User: The target is flagellar hook-basal body complex protein FliE from Serratia proteamaculans.

Target sequence: MAIQGIEGVLQQLQATAIQAGQMDRGAAAPGVSFASELKTAIGKISDTQQAARKQAQDFEIGVPGISLNDVLVDLQKSSISLQMGVQVRNKLVSAYQEVMNMAV

Starting minibinder: SIEKTISNLKDAFDELSQYEDDLRVAKRALIKKHKEDGPDSPYEGDFKLGLRLVDGNIAIIKDMMREVRGLIKKNEALLAAAN

Co-folded model of the target and the binder:
């Protein structure tokens, strides 16, 4: 391919994966990049829930200034963060499956 | 490498597992405070909302864990076929 289009890049990645027989020959494979991005995205949303968990425990033991409404707000923030994580996961999984289906 | 892909997926699974554990801790705290307030609590609706949010988030996390587990198994099969 003389021109570096998106189709050409995908074909090269697919060819490299097939030739490797293990889907990776030392260059960053689509699977490795996908899994790394997913791990990072999940780690970011996990941090939000860790904060919410701590606030719920503080509410349970009666830490002054922590109300039930504060816990609800944190749980809502955690839910929104998680829904964003689902959208990132869906986009990444779709892209990964598209590349892997070309290899099949 | 496919081994690196599997490693990253397992790390993602472990993060989801920790997320679920944190949700269950929050759920336990809400249940305890709800029980302590008793049946005539003016906050009964708020407790029910909080428990519904936690249960919904747990369901989402478990679905994500199931999907990630499936991806791990698919990649492990690919690795075995390559060896």
């Amino acid at each position: 391919m003389a021109i570096q289009g998106i189709e050409g890049v995908l074909q090269q990645l697919q060819a490299t994966a097939i030739q490797a027989g293990q889907m990776d020959r030392g260059a960053a494979a689509p699977g490795v990049s996908f899994a790394s991005e997913l791990k990072t995205a999940i780690g970011k949303i996990s941090d939000t829930q860790q904060a919410a968990r701590k606030q719920a425990q503080d509410f349970e033991i009666g830490v002054p200034g922590i109300s039930l409404n504060d816990v609800l707000v944190d749980l809502q923030k955690s839910s929104i963060s998680l829904q964003m994580g689902v959208q990132v996961r869906n986009k990444l999984v779709s892209a990964y499956q598209e590349v892997m289906n070309m290899a099949v | 490498s496919i081994e690196k892909t599997i490693s990253n997926l397992k790390d993602a699974f472990d993060e989801l597992s920790q997320y679920e554990d944190d949700l269950r801790v929050a759920k336990r705290a809400l249940i305890k405070k709800h029980k302590e307030d008793g049946p005539d609590s003016p906050y009964e609706g708020d407790f029910k909302l909080g428990l519904r949010l936690v249960d919904g988030n747990i369901a989402i996390i478990k679905d994500m864990m199931r999907e990630v587990r499936g991806l791990i198994k698919k990649n492990e099969a690919l690795l075995a076929a390559a060896n």

Reply: All structures and outcomes here are computed predictions, not measurements.

User: The first trial makes binder substitutions I2->Y, K33->M and N75->K. I2 has no steady contact, K33 rests against target F59 and E60, and N75 hydrogen-bonds to target Y96. My colleague expects weaker binding. Do the predictions agree?

Reply: Yes, predicted binding is far weaker, so the start remains the baseline. No reliable pose emerges, leaving no contacts to explain the loss.

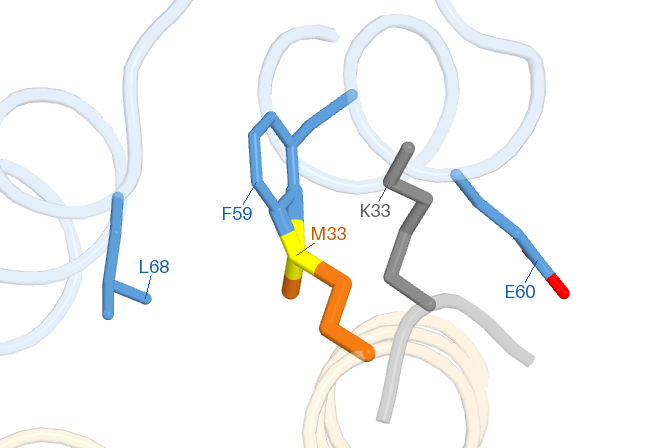
Binder K33->M near target F59 and E60, with the old side chain gray, the new one orange and target residues blue. Throughout, dashed lines are the polar contacts of just the one model drawn; the discussion ignores those that don't recur across predictions.

User: Do N8->Q and Y19->M improve binding? N8 touches target A35 and S36; Y19 touches target I45, S46, Q49 and L82 and hydrogen-bonds to S78.

Reply: Yes, predicted binding improves, and this becomes the baseline. Q8 adds a hydrogen bond to the target's S36 backbone, while M19 keeps target I45, S46 and Q49. Glutamine's longer reach may help, but neither substitution is isolated.

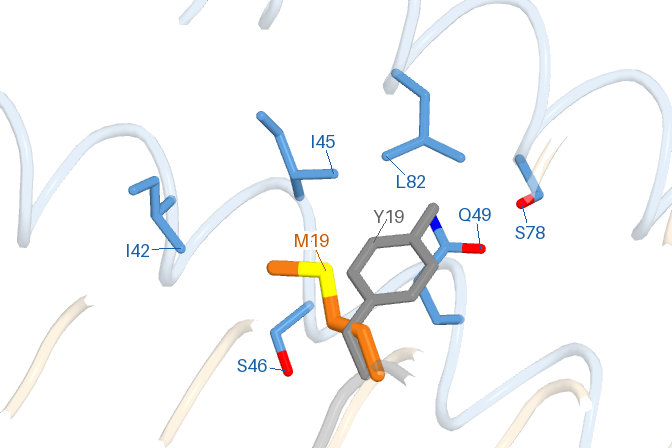
Binder Y19->M near target I45, S46, Q49 and S78.

User: Characterise M19->Y with E67->T. M19 lies against target I45, S46 and Q49, and E67 against target R89.

Reply: Neutral: predicted binding is about the same, and the baseline stays. Y19 hydrogen-bonds to the target backbone at I42 and S46, and T67 to target R89. Losses elsewhere, including binder D11's salt bridge to target K39, may offset these gains.

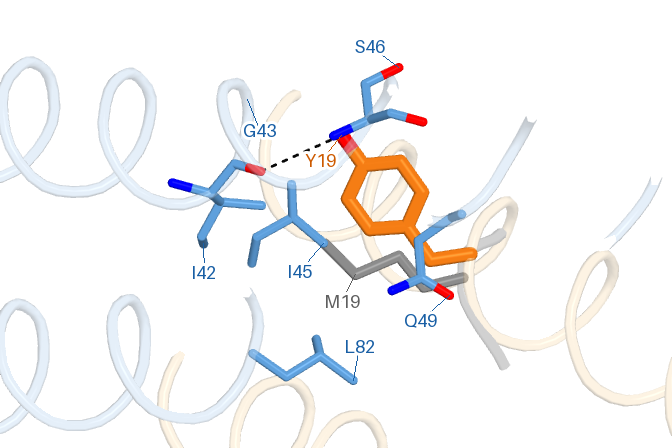
Binder M19->Y near target I42, S46 and Q49.

User: Would ordering Q18->N, L49->V and I60->V give me a better binder? The old residues respectively graze target R53, touch L72 and touch L82.

Reply: No, a predicted equivalent, so the baseline holds. N18 loses steady contact, V49 only brushes target L72, and V60 keeps target L82. Shortening these side chains together seems to cost little.

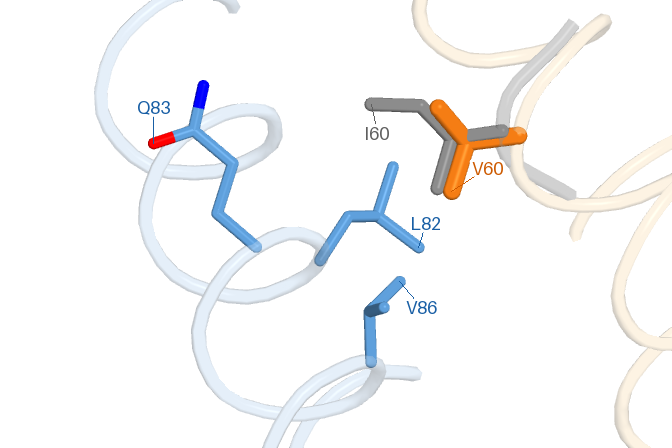
Binder I60->V near target L82, Q83 and V86.

User: Is the effect of M19->F with E67->T on affinity positive, negative or null? Again, M19 meets target I45, S46 and Q49, and E67 meets target R89.

Reply: Negative in the prediction, so neither is kept. Both positions retain those neighbours, but F19 also meets target A2, and the binder's first residues trade target G31 and V32 for Q12. The otherwise identical tyrosine variant is neutral, suggesting that a ring here needs a hydroxyl to suit its partly polar surroundings.

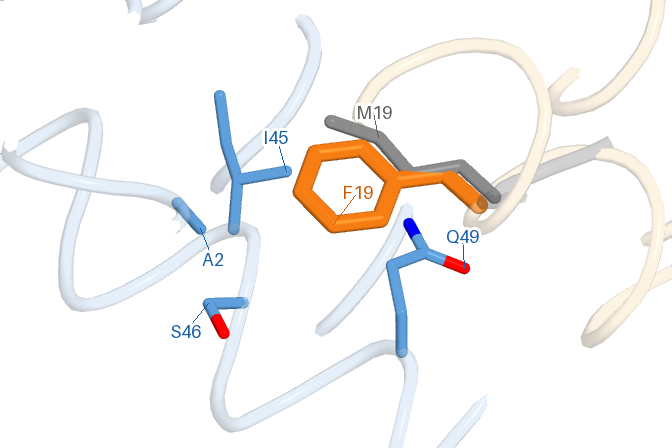
Binder M19->F near target A2, I45 and Q49, with the old binder laid onto the new pose.

User: Is A12->V an improvement or a regression? A12, in the first helix, touches target K39.

Reply: A predicted improvement, and the new baseline. V12 reaches target L38 as well as K39, so its branched side chain probably buries more nonpolar surface.

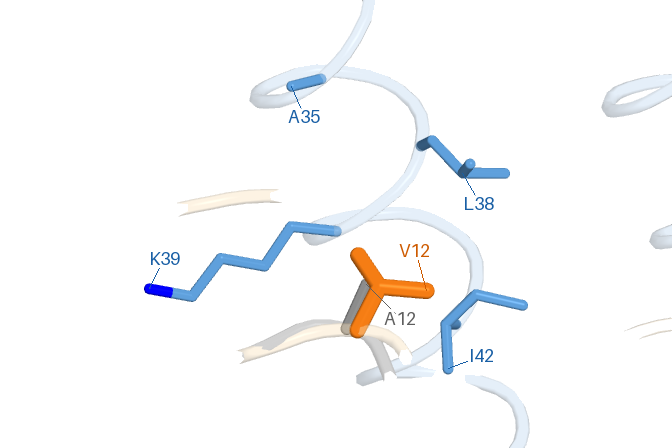
Binder A12->V near target L38 and K39.

User: D11 and E67 form salt bridges with target K39 and R89, respectively. Is it true, as my colleague thinks, that D11->Q with E67->K binds more poorly?

Reply: Yes, modelled binding is far poorer, and the baseline stands. Q11 still touches target K39, and K67 hydrogen-bonds to target N90, but both bridges vanish. Removing two acids and placing a positive charge near arginine is the likely cost.

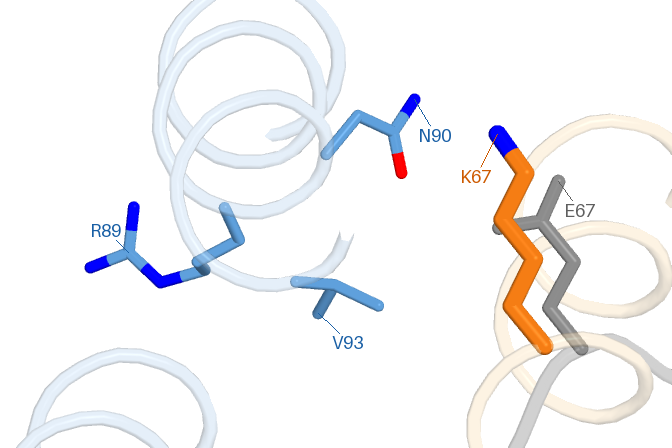
Binder E67->K near target R89 and N90.

User: Do S1->L, E15->T and N57->Y improve binding? S1 grazes target V32; E15 touches target I42 and hydrogen-bonds to S46; N57 touches target L82 and hydrogen-bonds to S78 and S79.

Reply: No, predicted binding is far worse, so all are dropped. L1 remains peripheral, and T15 keeps only target I42. Y57 reaches target Q49 and bonds to the S78 backbone, but loses asparagine's bonds to the serines. Lost polar pairing and added bulk could both contribute.

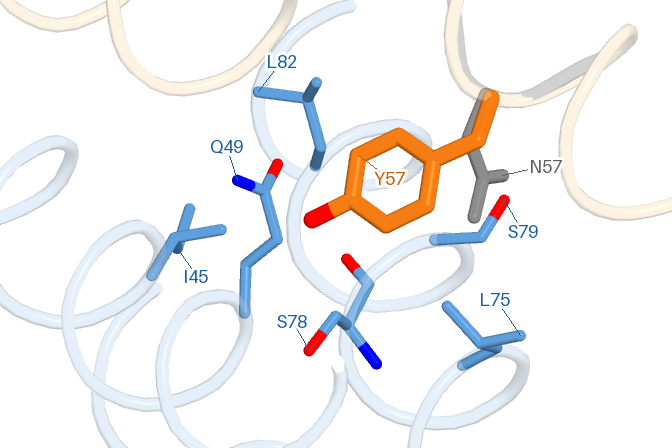
Binder N57->Y near target Q49, S78, S79 and L82.

User: Characterise F47->V with G50->L, in the second helix. F47 sits against target F59 and L68, while G50 skims target L72 and L75.

Reply: Strongly unfavourable in the prediction, so the baseline is unchanged. The binder cannot be placed reliably, making any reason tentative: valine may leave a hydrophobic gap, and leucine may crowd a spot where glycine allows close approach.

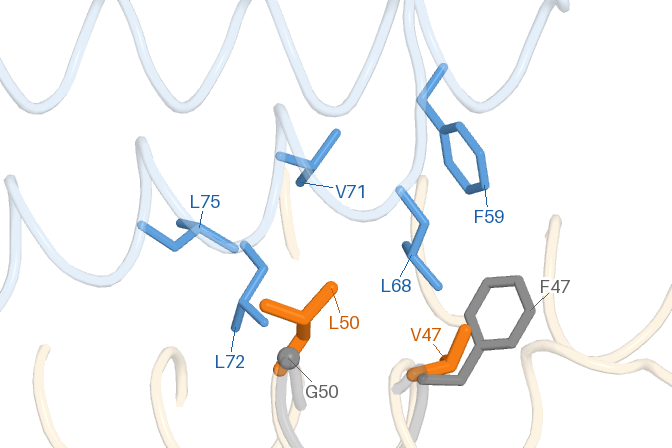
Binder F47->V and G50->L near target F59, L68, L72 and L75.

User: Would E15->N with A29->H give me a better binder? E15 touches target I42 and hydrogen-bonds to S46; A29 touches target A56 and E60.

Reply: No, it is predicted to be worse and is set aside. N15 barely reaches the target, while H29 adds target Q57 and a hydrogen bond to E60. The shorter residue's lost contacts may matter, or histidine may fit less comfortably than alanine.

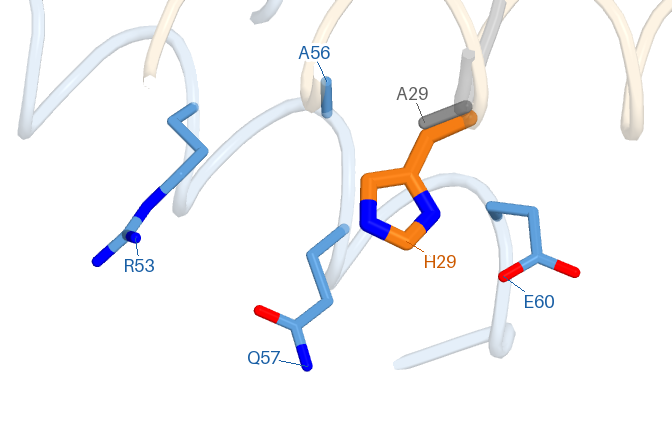
Binder A29->H near target A56, Q57 and E60.

User: Is the effect of P42->K with M64->L positive, negative or null? P42 sits in a loop without steady target contact, and M64 touches target R89.

Reply: Null for predicted affinity, so the baseline remains. K42 also lacks steady contact, and L64 touches target V86 and R89. An uninvolved loop position and a conservative hydrophobic swap plausibly explain the tolerance.

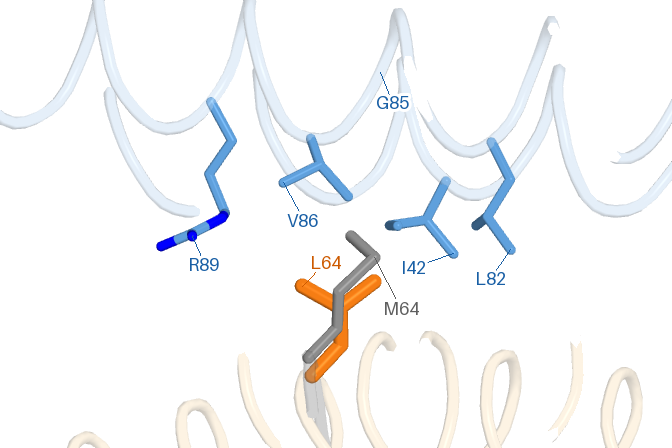
Binder M64->L near target V86 and R89.

User: Is M19->Y with L23->Q an improvement or a regression? M19 contacts target I45, S46 and Q49, and L23 also leans on target Q49.

Reply: A large predicted improvement, which becomes the baseline. Y19 adds target I42 and bonds to the backbone there and at S46, while Q23 hydrogen-bonds to target Q49 and S78. Binder E15 loses its contacts. An amide probably suits this polar patch better than leucine. Tyrosine brings no gain alongside E67->T, which points to Q23 or the pairing, though Q23 is not isolated.

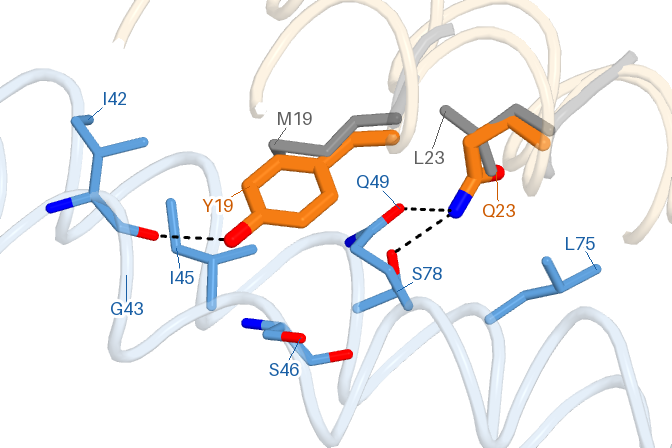
Binder M19->Y and L23->Q near target I42, S46, Q49 and S78.

User: K4 touches target V32. My colleague thinks K4->E binds more poorly. Is that so?

Reply: No, computed binding is comparable, and the baseline keeps K4. E4 still touches target V32, a nonpolar partner that presumably has little preference between the charges.

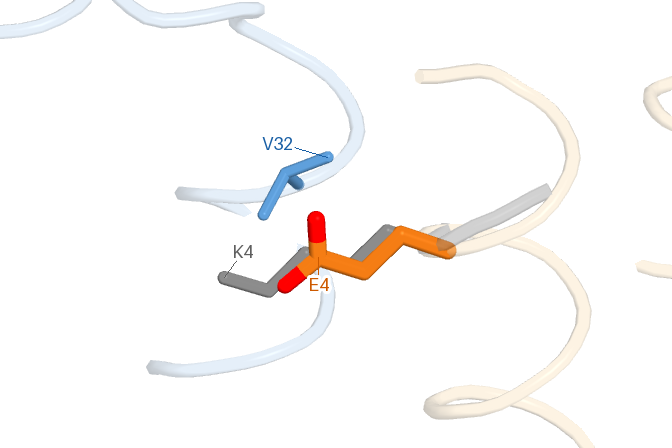
Binder K4->E near target V32.

User: Do A26->Y and D46->R improve binding? A26 lightly contacts target A52, A56 and L75; D46 rests on target L68 and L72.

Reply: No, they make predicted binding far worse and are discarded. Y26 presses against target A52, A56, V71, D74 and L75, bonding to D74 and the A52 backbone. R46 adds a hydrogen bond to target N69. These gains don't explain the result, though binder V12 and Y19 both lose target I42, hinting that the bulk shifts the fit.

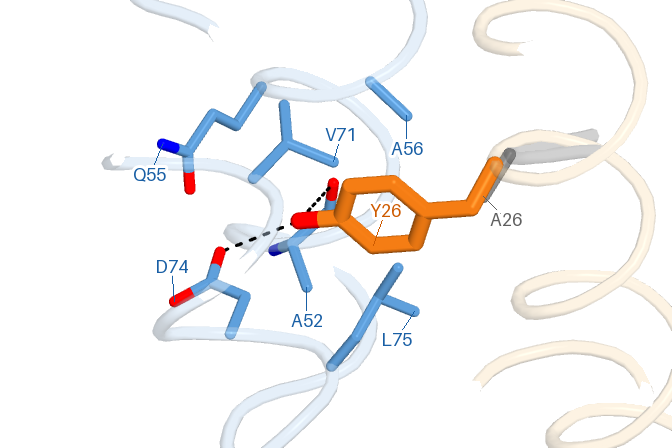
Binder A26->Y near target A52, A56, D74 and L75.

User: Characterise K4->E, V12->A and E67->T together. K4 touches target V32, V12 touches target L38, K39 and I42, and E67 forms a salt bridge with target R89.

Reply: Slightly favourable in the prediction, so all three enter the baseline. E4 only grazes target V32, A12 keeps just target K39, and T67 hydrogen-bonds to target R89. Binder Q8 regains its bond to the target's S36 backbone. The contacts don't clearly explain the gain, especially as valine alone beats alanine in an earlier baseline.

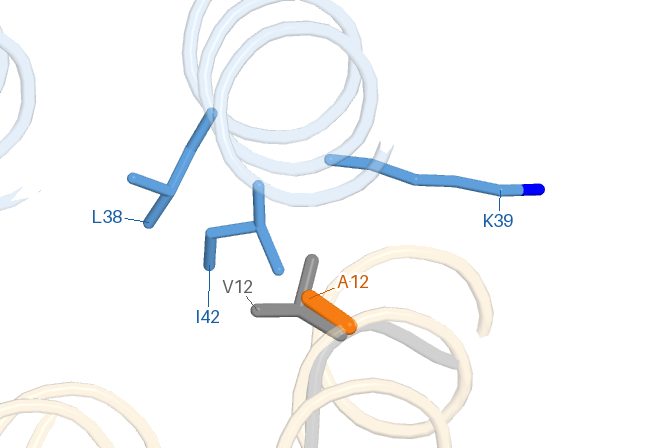
Binder V12->A near target L38, K39 and I42.

User: Which design ranks highest overall?

Reply: This baseline, predicted to bind far better than the start, with a confidently modelled interface. Its net substitutions are K4->E, N8->Q, L23->Q and E67->T.

Final sequence: SIEETISQLKDAFDELSQYEDDQRVAKRALIKKHKEDGPDSPYEGDFKLGLRLVDGNIAIIKDMMRTVRGLIKKNEALLAAAN

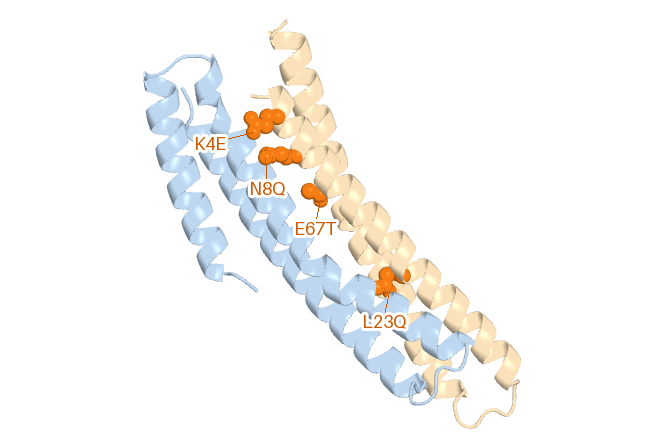
The final complex, with the target pale blue, the binder pale orange and side chains that differ from the start as orange spheres.

User: What does this target want from a binder?

Reply: The predictions favour two helices combining hydrophobic packing with well-placed polar groups. Binder L16 covers target I42, F47 meets target F59 and L68, L53 and V54 meet target L75, and I60 and I61 meet target L82. Centrally, they favour binder Y19 with Q23, bonding to target I42, S46, Q49 and S78, and binder N57 bonding to target S79.

Binder D11, D22 and K32 supply opposite charges to target K39, R53 and E60. Binder position 67 accepts glutamate or threonine facing target R89, position 12 suits valine or alanine depending on context, and position 4 takes either charge.

The predictions disfavour phenylalanine at binder position 19. With less certainty, because these substitutions come in groups, they also argue against bulk at binder positions 26, 29, 50 and 57, shrinking E15 or F47, neutralising D11, positive charge at 46 or 67, and combining I2->Y, K33->M and N75->K.